The surface this binder covers is mostly helical, with a little β-strand alongside, and it mixes small alanines, larger nonpolar side chains and a few polar and acidic groups. It belongs to a YCII-related domain-containing protein from Actinomycetes, and the binder is a nanobody. Nothing here was measured: all structures and outcomes are computed predictions.

The target sequence, which may be one domain of the protein, is: MKYLVMIQGTQASYDAMEGRPSPGNPVWSEADLAAMFAHMGAINDDLAETGELVDGNGLAAPAQSRTVLAGPDGKPVITDGPYGETKEVLAGYWVVDCASLERVTEIAARVVACPEPEGSTPSPVVIRPIDSGPEA

The starting nanobody is: QVQLVETGGGLVQPGGSLRLSCAASGFTSGDFASGWARQVPGKGLEWVSRIYNFNFIKYQDSVKGRFTISRDNAKSTVYLQMNSLKPEDTAVYYCAKLEDSGGEVTPLWGQGTQVTVSS

Structure prediction before any mutation:
């Protein structure tokens, strides 16, 4: 069964990784980035080896996003740029094909254990089963 | 034995473009990032761009908007597209891969390729 494993983040957390800290978002040194990406790479390699990895990507900062809403007279309302700096949005994801939610929870626990700079606010990891649609 | 081989350097006029390639021969174990550094004449070695896992990318401020790093994992190749080249971009460009071996992060360097921007 396929599952979406989601890392949440904020514009502020992206800014910190680029060298602009804020409360709860200390700057990421080169060593901090190396440790985090080495940890993520090990998870990817293990999931690829077991055949559980379907897809995985990091997303650009919310500052680069576009929001499209329904508007009056069928015309869309388009808003560019970030939400508030502390609003949590999808920062990255995996799609995994696993035998059980228990197995996906083990994977998510490894993701939560990813090293972060001292003083960081923890990033939540959310698991959602992928619906295979209206099949019997 | 793992080796990194840079290609695509050369002589180009200001405002011109070059595309550097860095091919890995053999396997690297535990690599999580690739990048480009340059040795500018009379200056030390400086990072130009890095691409990490999940396509997190960093650029030196002086090259943002002009240079684009990318990779093709199937070919074990990293690219640097250099547009709007300036004389100050003249340097030997080195490809690097960052590896985690037993908790120690170590760079693996290529041999370098010369880029010369001159009118």
């Amino acid at each position: 069964m396929k599952y979406l494993v989601m890392i949440q983040g904020t514009q502020a957390s992206y800014d910190a990784m680029e060298g602009r800290p804020s409360p709860g978002n200390p700057v990421w040194s080169e060593a901090d980035l190396a440790a985090m990406f080495a940890h993520m790479g090990a998870i990817n390699d293990d999931l690829a080896e077991t055949g559980e990895l379907v897809d995985g990507n990091g997303l650009a900062a919310p500052a680069q996003s576009r929001t499209v809403l329904a508007g009056p007279d069928g015309k869309p309302v388009i808003t560019d740029g970030p939400y508030g700096e502390t609003k949590e949005v999808l920062a990255g994801y995996w799609v995994v094909d696993c035998a059980s939610l228990e197995r996906v929870t083990e994977i998510a626990a490894r993701v939560v254990a990813c090293p972060e700079p001292e003083g960081s606010t923890p990033s939540p990891v959310v698991i959602r089963p992928i619906d295979s649609g209206p099949e019997a | 034995q793992v080796q990194l081989v840079e290609t695509g350097g050369g002589l180009v006029q200001p405002g011109g473009s070059l595309r550097l390639s860095c091919a890995a021969s053999g396997f690297t174990s535990g690599d999580f990032a690739s990048g480009w550094a340059r040795q500018v004449p009379g200056k030390g070695l400086e990072w130009v761009s890095r691409i990490y896992n999940f396509n997190f990318i960093k650029y030196q401020d002086s090259v943002k908007g002009r240079f684009t790093i990318s990779r093709d994992n199937a070919k074990s190749t990293v690219y640097l597209q250099m547009n709007s080249l300036k004389p100050e971009d003249t340097a030997v460009y080195y490809c690097a891969k960052l590896e985690d071996s037993g908790g120690e992060v170590t760079p693996l360097w290529g041999q370098g390729t010369q880029v010369t921007v001159s009118s």

Residues are numbered sequentially along each chain, not by an antibody scheme. Substitutions are always in the nanobody, whose binding loops are CDR1, CDR2 and CDR3. Each mutant is built on the best design so far, the current lead, and compared with it.

We begin with Asp100Tyr in CDR3. The starting design has no reliable placement on the target, so the aspartate has no contacts to inspect. If this substitution is made, the nanobody is predicted to bind better. Tyr100 lies against target Ala34, Ala35 and Ala38. Such small, nonpolar side chains leave a shallow patch on a helix, which probably suits an aromatic ring better than a charged carboxylate. This mutant becomes the current lead.

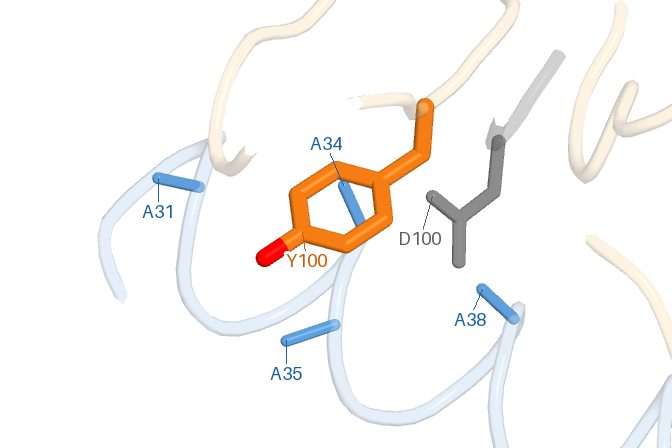
Asp100Tyr beside target Ala31, Ala34, Ala35 and Ala38, with the old side chain gray, the new one orange and target residues blue. These views use one predicted model apiece and draw its polar contacts as dashes; the text follows the consensus of the predictions, so the two can differ.

The next mutant combines Phe32Trp, Arg50Asn and Tyr100Asp. Phe32 in CDR1 touches target Ala34 and Phe37, Arg50 in CDR2 forms a salt bridge with target Glu30, and Tyr100 covers the alanine patch. Here's the takeaway: predicted binding deteriorates sharply. No dependable complex emerges. Undoing the tyrosine gain is a likely contributor, though the other substitutions may also hurt.

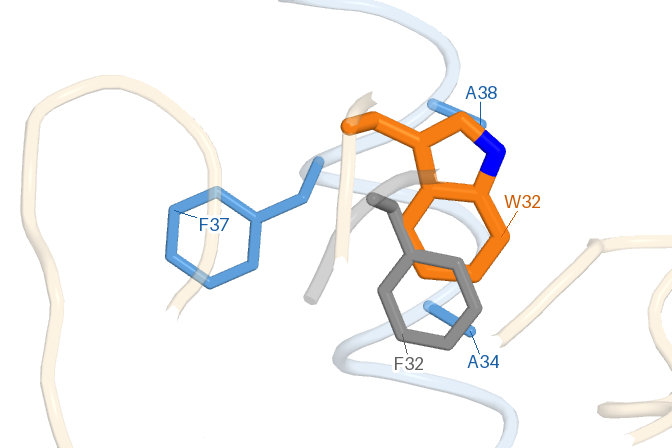
Phe32Trp with target Ala34, Phe37 and Ala38.

Now consider Asn53Trp, Phe56Asn and Tyr100Phe. In CDR2, Asn53 touches target Phe37 and hydrogen-bonds to its backbone, while Phe56 meets target Met17, Leu33 and Phe37. Tyr100 sits on the alanines. Versus the current lead, this mutant is predicted to bind far worse. Its position becomes uncertain. Added bulk at 53, a lost ring at 56 and a missing hydroxyl at 100 could each contribute.

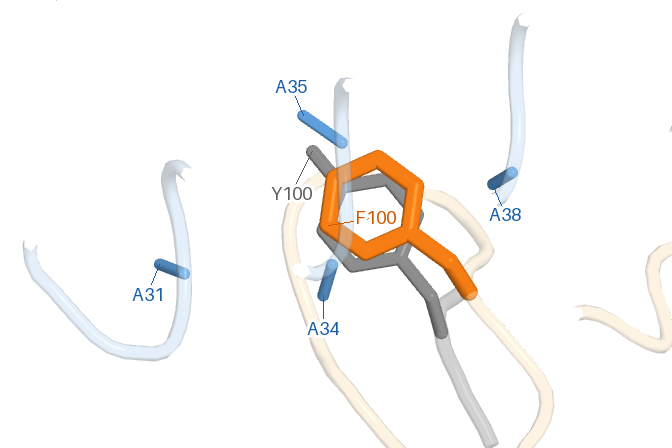
Tyr100Phe with target Ala31, Ala34, Ala35 and Ala38.

Arg50Asn, Phe54Ser and Phe56Leu all fall in CDR2. Arg50 pairs with target Glu30, Phe56 covers the area around target Met17, and Phe54 nestles against target Met40, Asn44, Asn57, Gly58 and Trp94. The binder with these substitutions is expected to underperform the current lead by a wide margin. It cannot be placed reliably, plausibly because a charge pair and two aromatic rings disappear together.

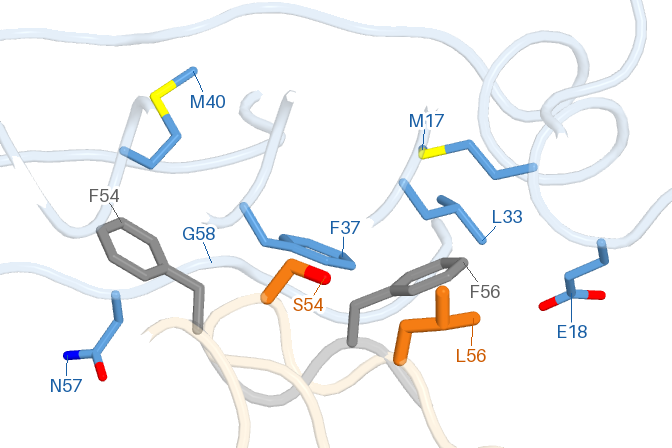
Phe54Ser and Phe56Leu amid target residues including Met17, Leu33, Phe37 and Met40.

Arg50Lys, Phe54His and Phe56Met alter the same salt bridge and the same two ring contacts. If they are made, the nanobody is predicted to bind far worse. No trustworthy contacts remain to examine. Lysine keeps the charge, histidine a ring and methionine the nonpolar character, so broad chemical resemblance seems insufficient for at least one of these positions.

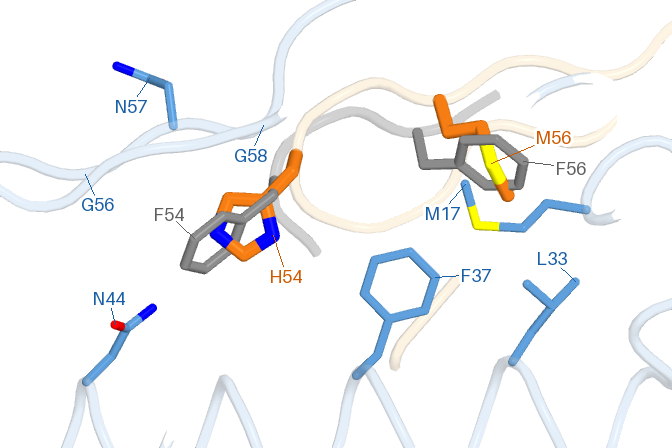
Phe54His and Phe56Met near target residues including Met17, Phe37, Asn44 and Asn57.

Another mutant carries Tyr52Arg, Phe56Tyr and Val105Ser. Tyr52 in CDR2 shares target Leu33 and Phe37 with Phe56, while Val105 in CDR3 only grazes target Glu30, Ala31 and Ala34. The takeaway is that computed binding falls steeply. The complex is no longer well defined. Placing a charged arginine against nonpolar residues is a reasonable suspect, but this mutant cannot single it out.

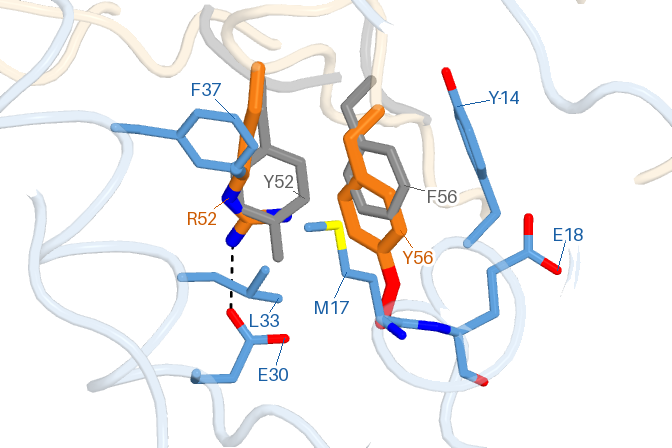
Phe56Tyr and Tyr52Arg with nearby target Met17, Glu18, Glu30, Leu33 and Phe37.

Arg50Tyr, Asn53Val and Phe54Tyr replace, respectively, the partners of target Glu30, the target Phe37 backbone and the site around target Met40 and Trp94. Versus the current lead, modelled binding is much weaker. The nanobody finds no convincing placement. Tyrosine cannot supply the positive charge, valine's side chain cannot hydrogen-bond, and a hydroxyl at 54 may fit poorly, so several causes are possible.

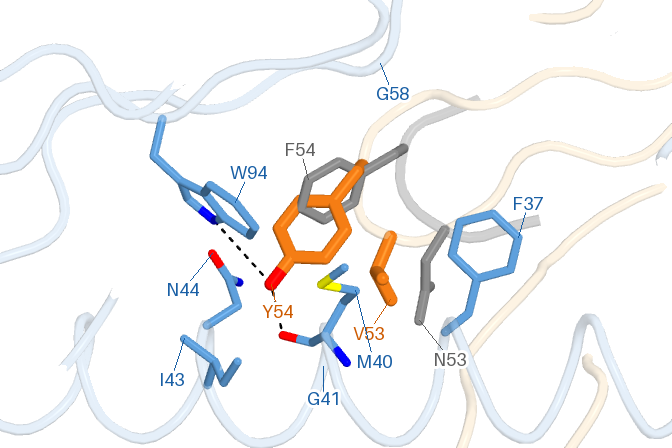
Phe54Tyr and Asn53Val among target residues including Phe37, Met40, Asn44 and Trp94.

Phe54Thr alone changes the residue that touches target Met40, Asn44, Asn57, Gly58 and Trp94. The binder with this substitution is predicted to fall far short of the current lead. Its placement is unresolved, and this time one position is responsible. A short, branched threonine probably cannot span the helix and strand residues that the phenyl ring reaches.

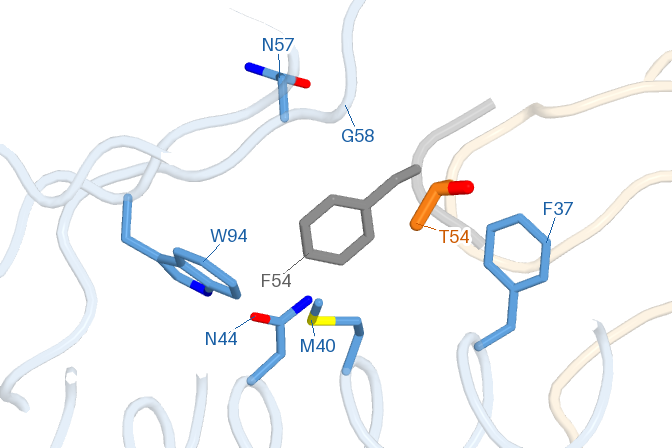
Phe54Thr with target Phe37, Met40, Asn44, Asn57, Gly58 and Trp94.

Leu98Gln changes a CDR3 residue with no consistent target contact. If it is made, the nanobody is expected to bind about equally well. Glutamine makes no lasting contact either, suggesting that the leucine's nonpolar character is dispensable. The current lead keeps Leu98.

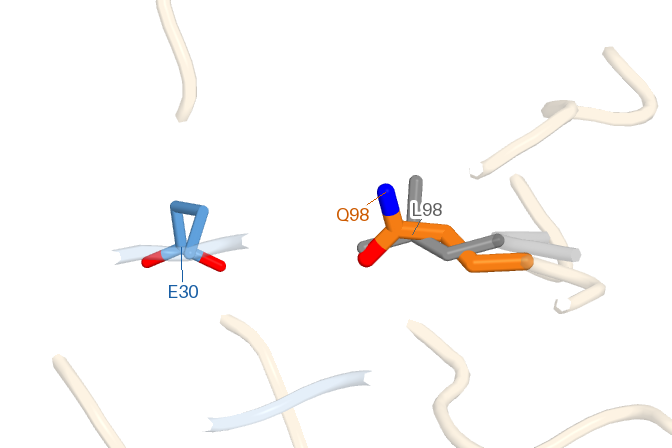
Leu98Gln shown with target Glu30.

Leu98Lys puts a positive charge at that same noncontacting position. Here the takeaway is a large drop in predicted binding. No reliable complex results, and direct contacts do not explain why. Since neutral glutamine is tolerated, the charge may disturb the loop or the local electrostatics.

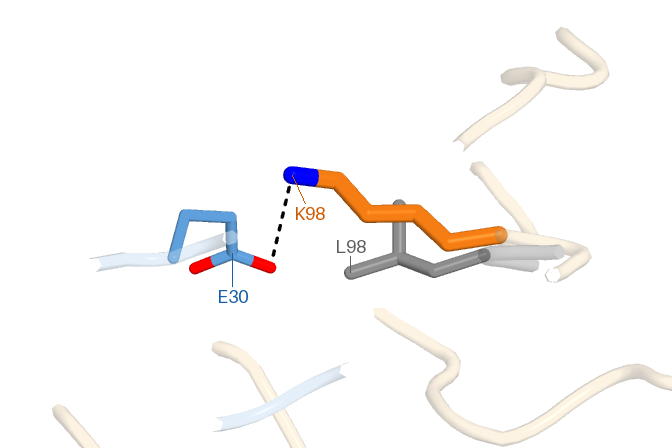
Leu98Lys shown with target Glu30.

Tyr52Ile exchanges the ring resting on target Leu33 and Phe37 for a branched aliphatic side chain. Versus the current lead, it is predicted to bind far worse. The binding arrangement becomes uncertain. Being hydrophobic is apparently not enough here, and the tyrosine's flat shape, reach or hydroxyl may be needed.

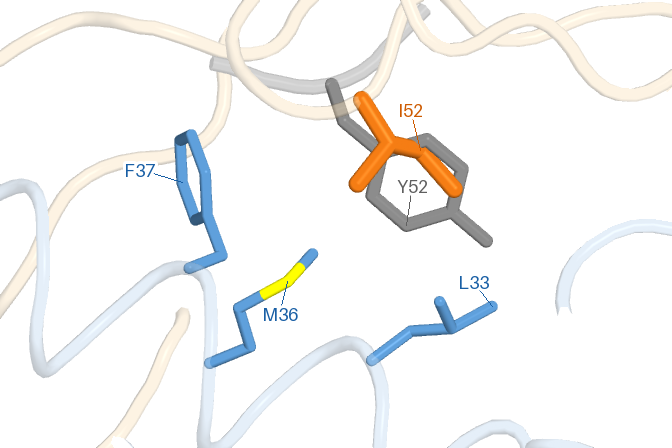
Tyr52Ile beside target Leu33, Met36 and Phe37.

Asn53Arg, Phe56His and Tyr100Trp revisit the backbone hydrogen bond to target Phe37, the packing around target Met17 and the alanine patch. The binder with this trio is computed to underperform the current lead badly. It has no well-defined position. Arginine may be too long to reproduce the asparagine's bond, but the two ring changes cannot be judged separately.

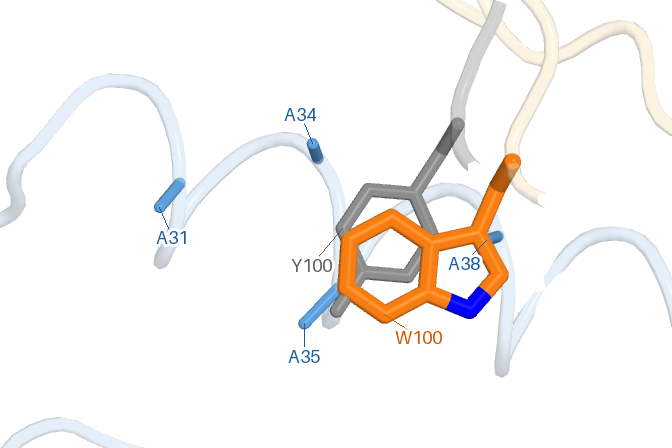
Tyr100Trp beside target Ala31, Ala34, Ala35 and Ala38.

Next come Ser34Thr, Phe56Tyr and Glu99Thr. Ser34 in CDR1 and Glu99 in CDR3 make no persistent target contacts, whereas Phe56 touches target Met17, Leu33 and Phe37. If all three are made, the nanobody is predicted to bind better. Tyr56 gives up Leu33 but still rests on Met17 and Phe37, and it adds hydrogen bonds to target Glu18 and the target Met17 backbone. Neither threonine engages the target steadily. The new bonds are thus a plausible source of the gain, though the threonines could help indirectly. This also suggests that the earlier mutant containing Phe56Tyr suffered from its other substitutions. All three changes enter the current lead.

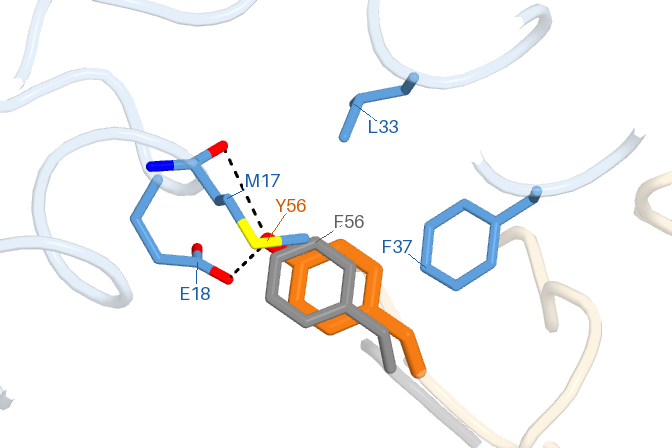
Phe56Tyr with target Met17, Glu18, Leu33 and Phe37.

Tyr100Glu replaces the ring covering target Ala34, Ala35 and Ala38. The takeaway is that modelled binding weakens. Glu100 touches only Ala38. Elsewhere, binder Tyr56 picks up target Leu33, and binder Asn53 stops packing against target Phe37. Like the original aspartate, glutamate seems a poor cover for this nonpolar patch, and Tyr100 stays.

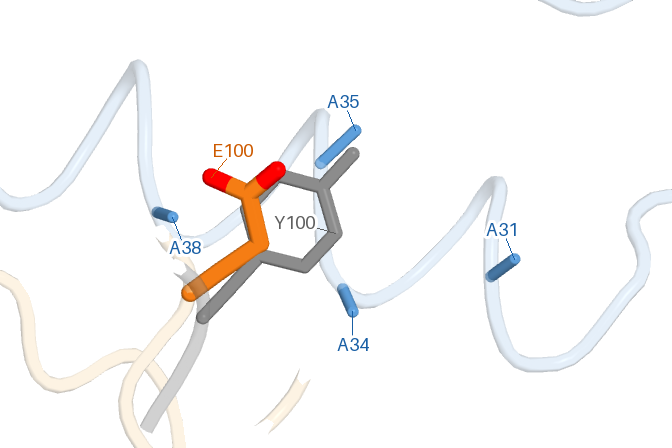
Tyr100Glu near target Ala31, Ala34, Ala35 and Ala38.

Phe54Val changes a ring that now contacts target Met40, Asn44, Gly56, Asn57 and Trp94. Versus the current lead, it is expected to bind much worse. No credible placement survives. Nonpolar valine fares as poorly as the similarly shaped threonine, which points to a need for size and shape beyond hydrophobicity.

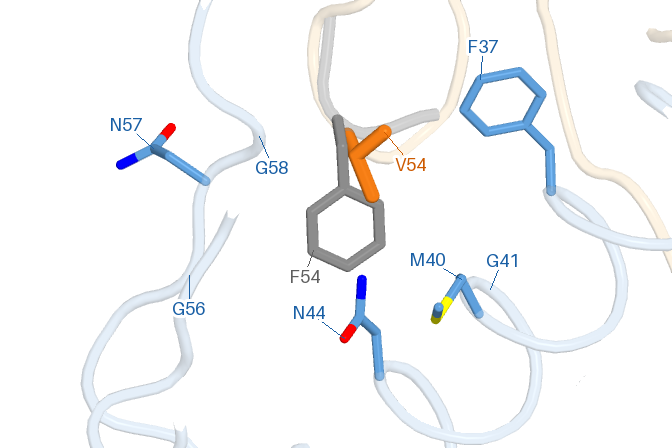
Phe54Val among target residues including Phe37, Met40, Gly41 and Asn44.

Asn55Gly in CDR2 comes with Leu98Glu and Gly102Asp in CDR3. None of the old residues holds a stable contact with the target. The binder with these substitutions is predicted to outbind the current lead. The new residues make no steady contacts either, but other contacts shift. Binder Phe54 gains target Gly41 and loses target Gly56, binder Lys58 gains a hydrogen bond to the target Met17 backbone, and binder Tyr52 loses one to target Glu30. Glycine may let CDR2 settle differently, or the acidic residues may influence CDR3, but their effects cannot be separated. All three are carried forward.

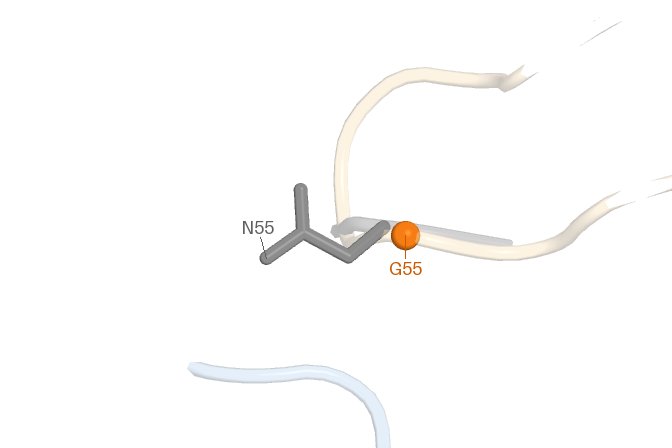
Asn55Gly, with no target residue close enough to be drawn.

Asn53Met replaces the residue that hydrogen-bonds to the backbone of target Phe37. If it is made, the nanobody is predicted to bind far worse. It no longer sits in a dependable position. Methionine is longer and lacks the amide, so a lost bond or crowding is likely, consistent with the mutants that carry tryptophan, valine or arginine here.

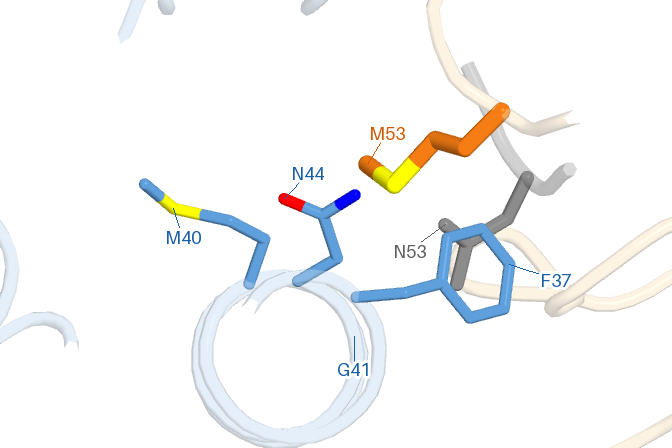
Asn53Met with target Phe37, Met40, Gly41 and Asn44.

Phe32Tyr, Tyr52Asp and Tyr56Asn change three rings that touch target Phe37. Phe32 also meets target Ala34 and Ala38, Tyr52 meets target Leu33, and Tyr56 bonds to target Met17 and Glu18. Here's the takeaway: predicted binding deteriorates severely. The complex cannot be modelled with confidence, probably because much of the aromatic cover around Phe37 is gone. The effect of Phe32Tyr alone is unknown.

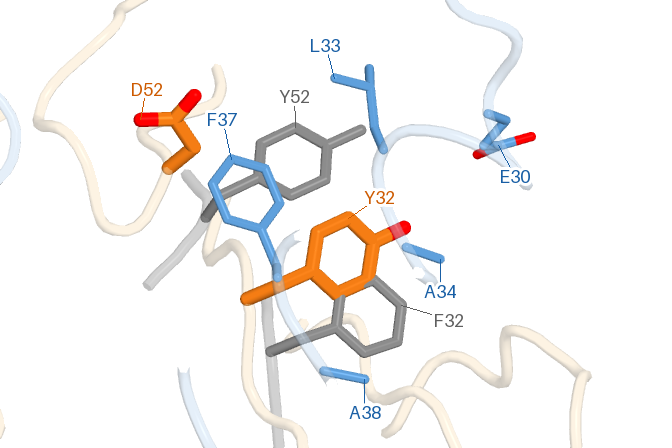
Phe32Tyr and Tyr52Asp with target Glu30, Leu33, Ala34, Phe37 and Ala38.

The best design overall therefore carries Ser34Thr, Asn55Gly, Phe56Tyr, Leu98Glu, Glu99Thr, Asp100Tyr and Gly102Asp. It is predicted to bind far better than the starting nanobody, with a confidently modelled interface.

Its sequence is: QVQLVETGGGLVQPGGSLRLSCAASGFTSGDFATGWARQVPGKGLEWVSRIYNFGYIKYQDSVKGRFTISRDNAKSTVYLQMNSLKPEDTAVYYCAKETYSDGEVTPLWGQGTQVTVSS

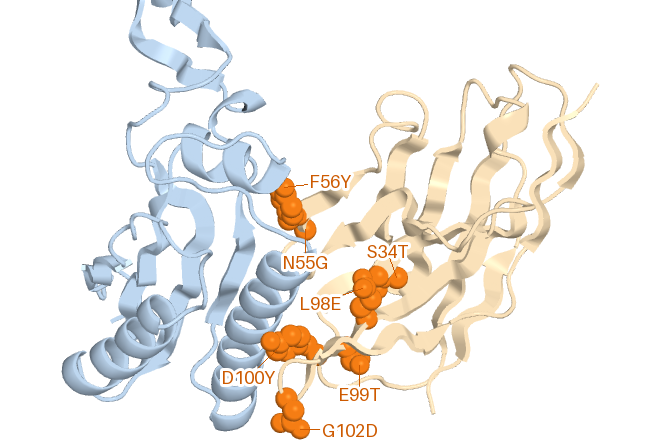
The whole final complex, with the target pale blue, the binder pale orange and side chains that differ from the start as orange spheres.

For this target, the predictions favor aromatic side chains gathered around its Phe37, supplied by binder Phe32, Tyr52, Phe54 and Tyr56. The evidence is clearest for Tyr52, which also covers target Leu33, and for Phe54, which reaches target Met40, Gly41, Asn44 and Trp94. Another ring, binder Tyr100, suits the patch formed by target Ala34, Ala35 and Ala38.

The favored design surrounds this packing with polar contacts. A compact amide at binder position 53 bonds to the target Phe37 backbone, and Arg50 pairs with target Glu30. Tyr56 bonds to target Glu18 and, along with binder Lys58, to the target Met17 backbone. Positions 32, 50 and 56 change only alongside others, and 58 never changes, so their individual requirements are less certain.

The predictions argue against smaller, branched side chains at binder positions 52 and 54, a long replacement at 53, an acid at 100 and lysine at 98. They favor keeping the aromatic core and its polar anchors while varying loop residues that make no direct contact, where changes can still move predicted binding in either direction.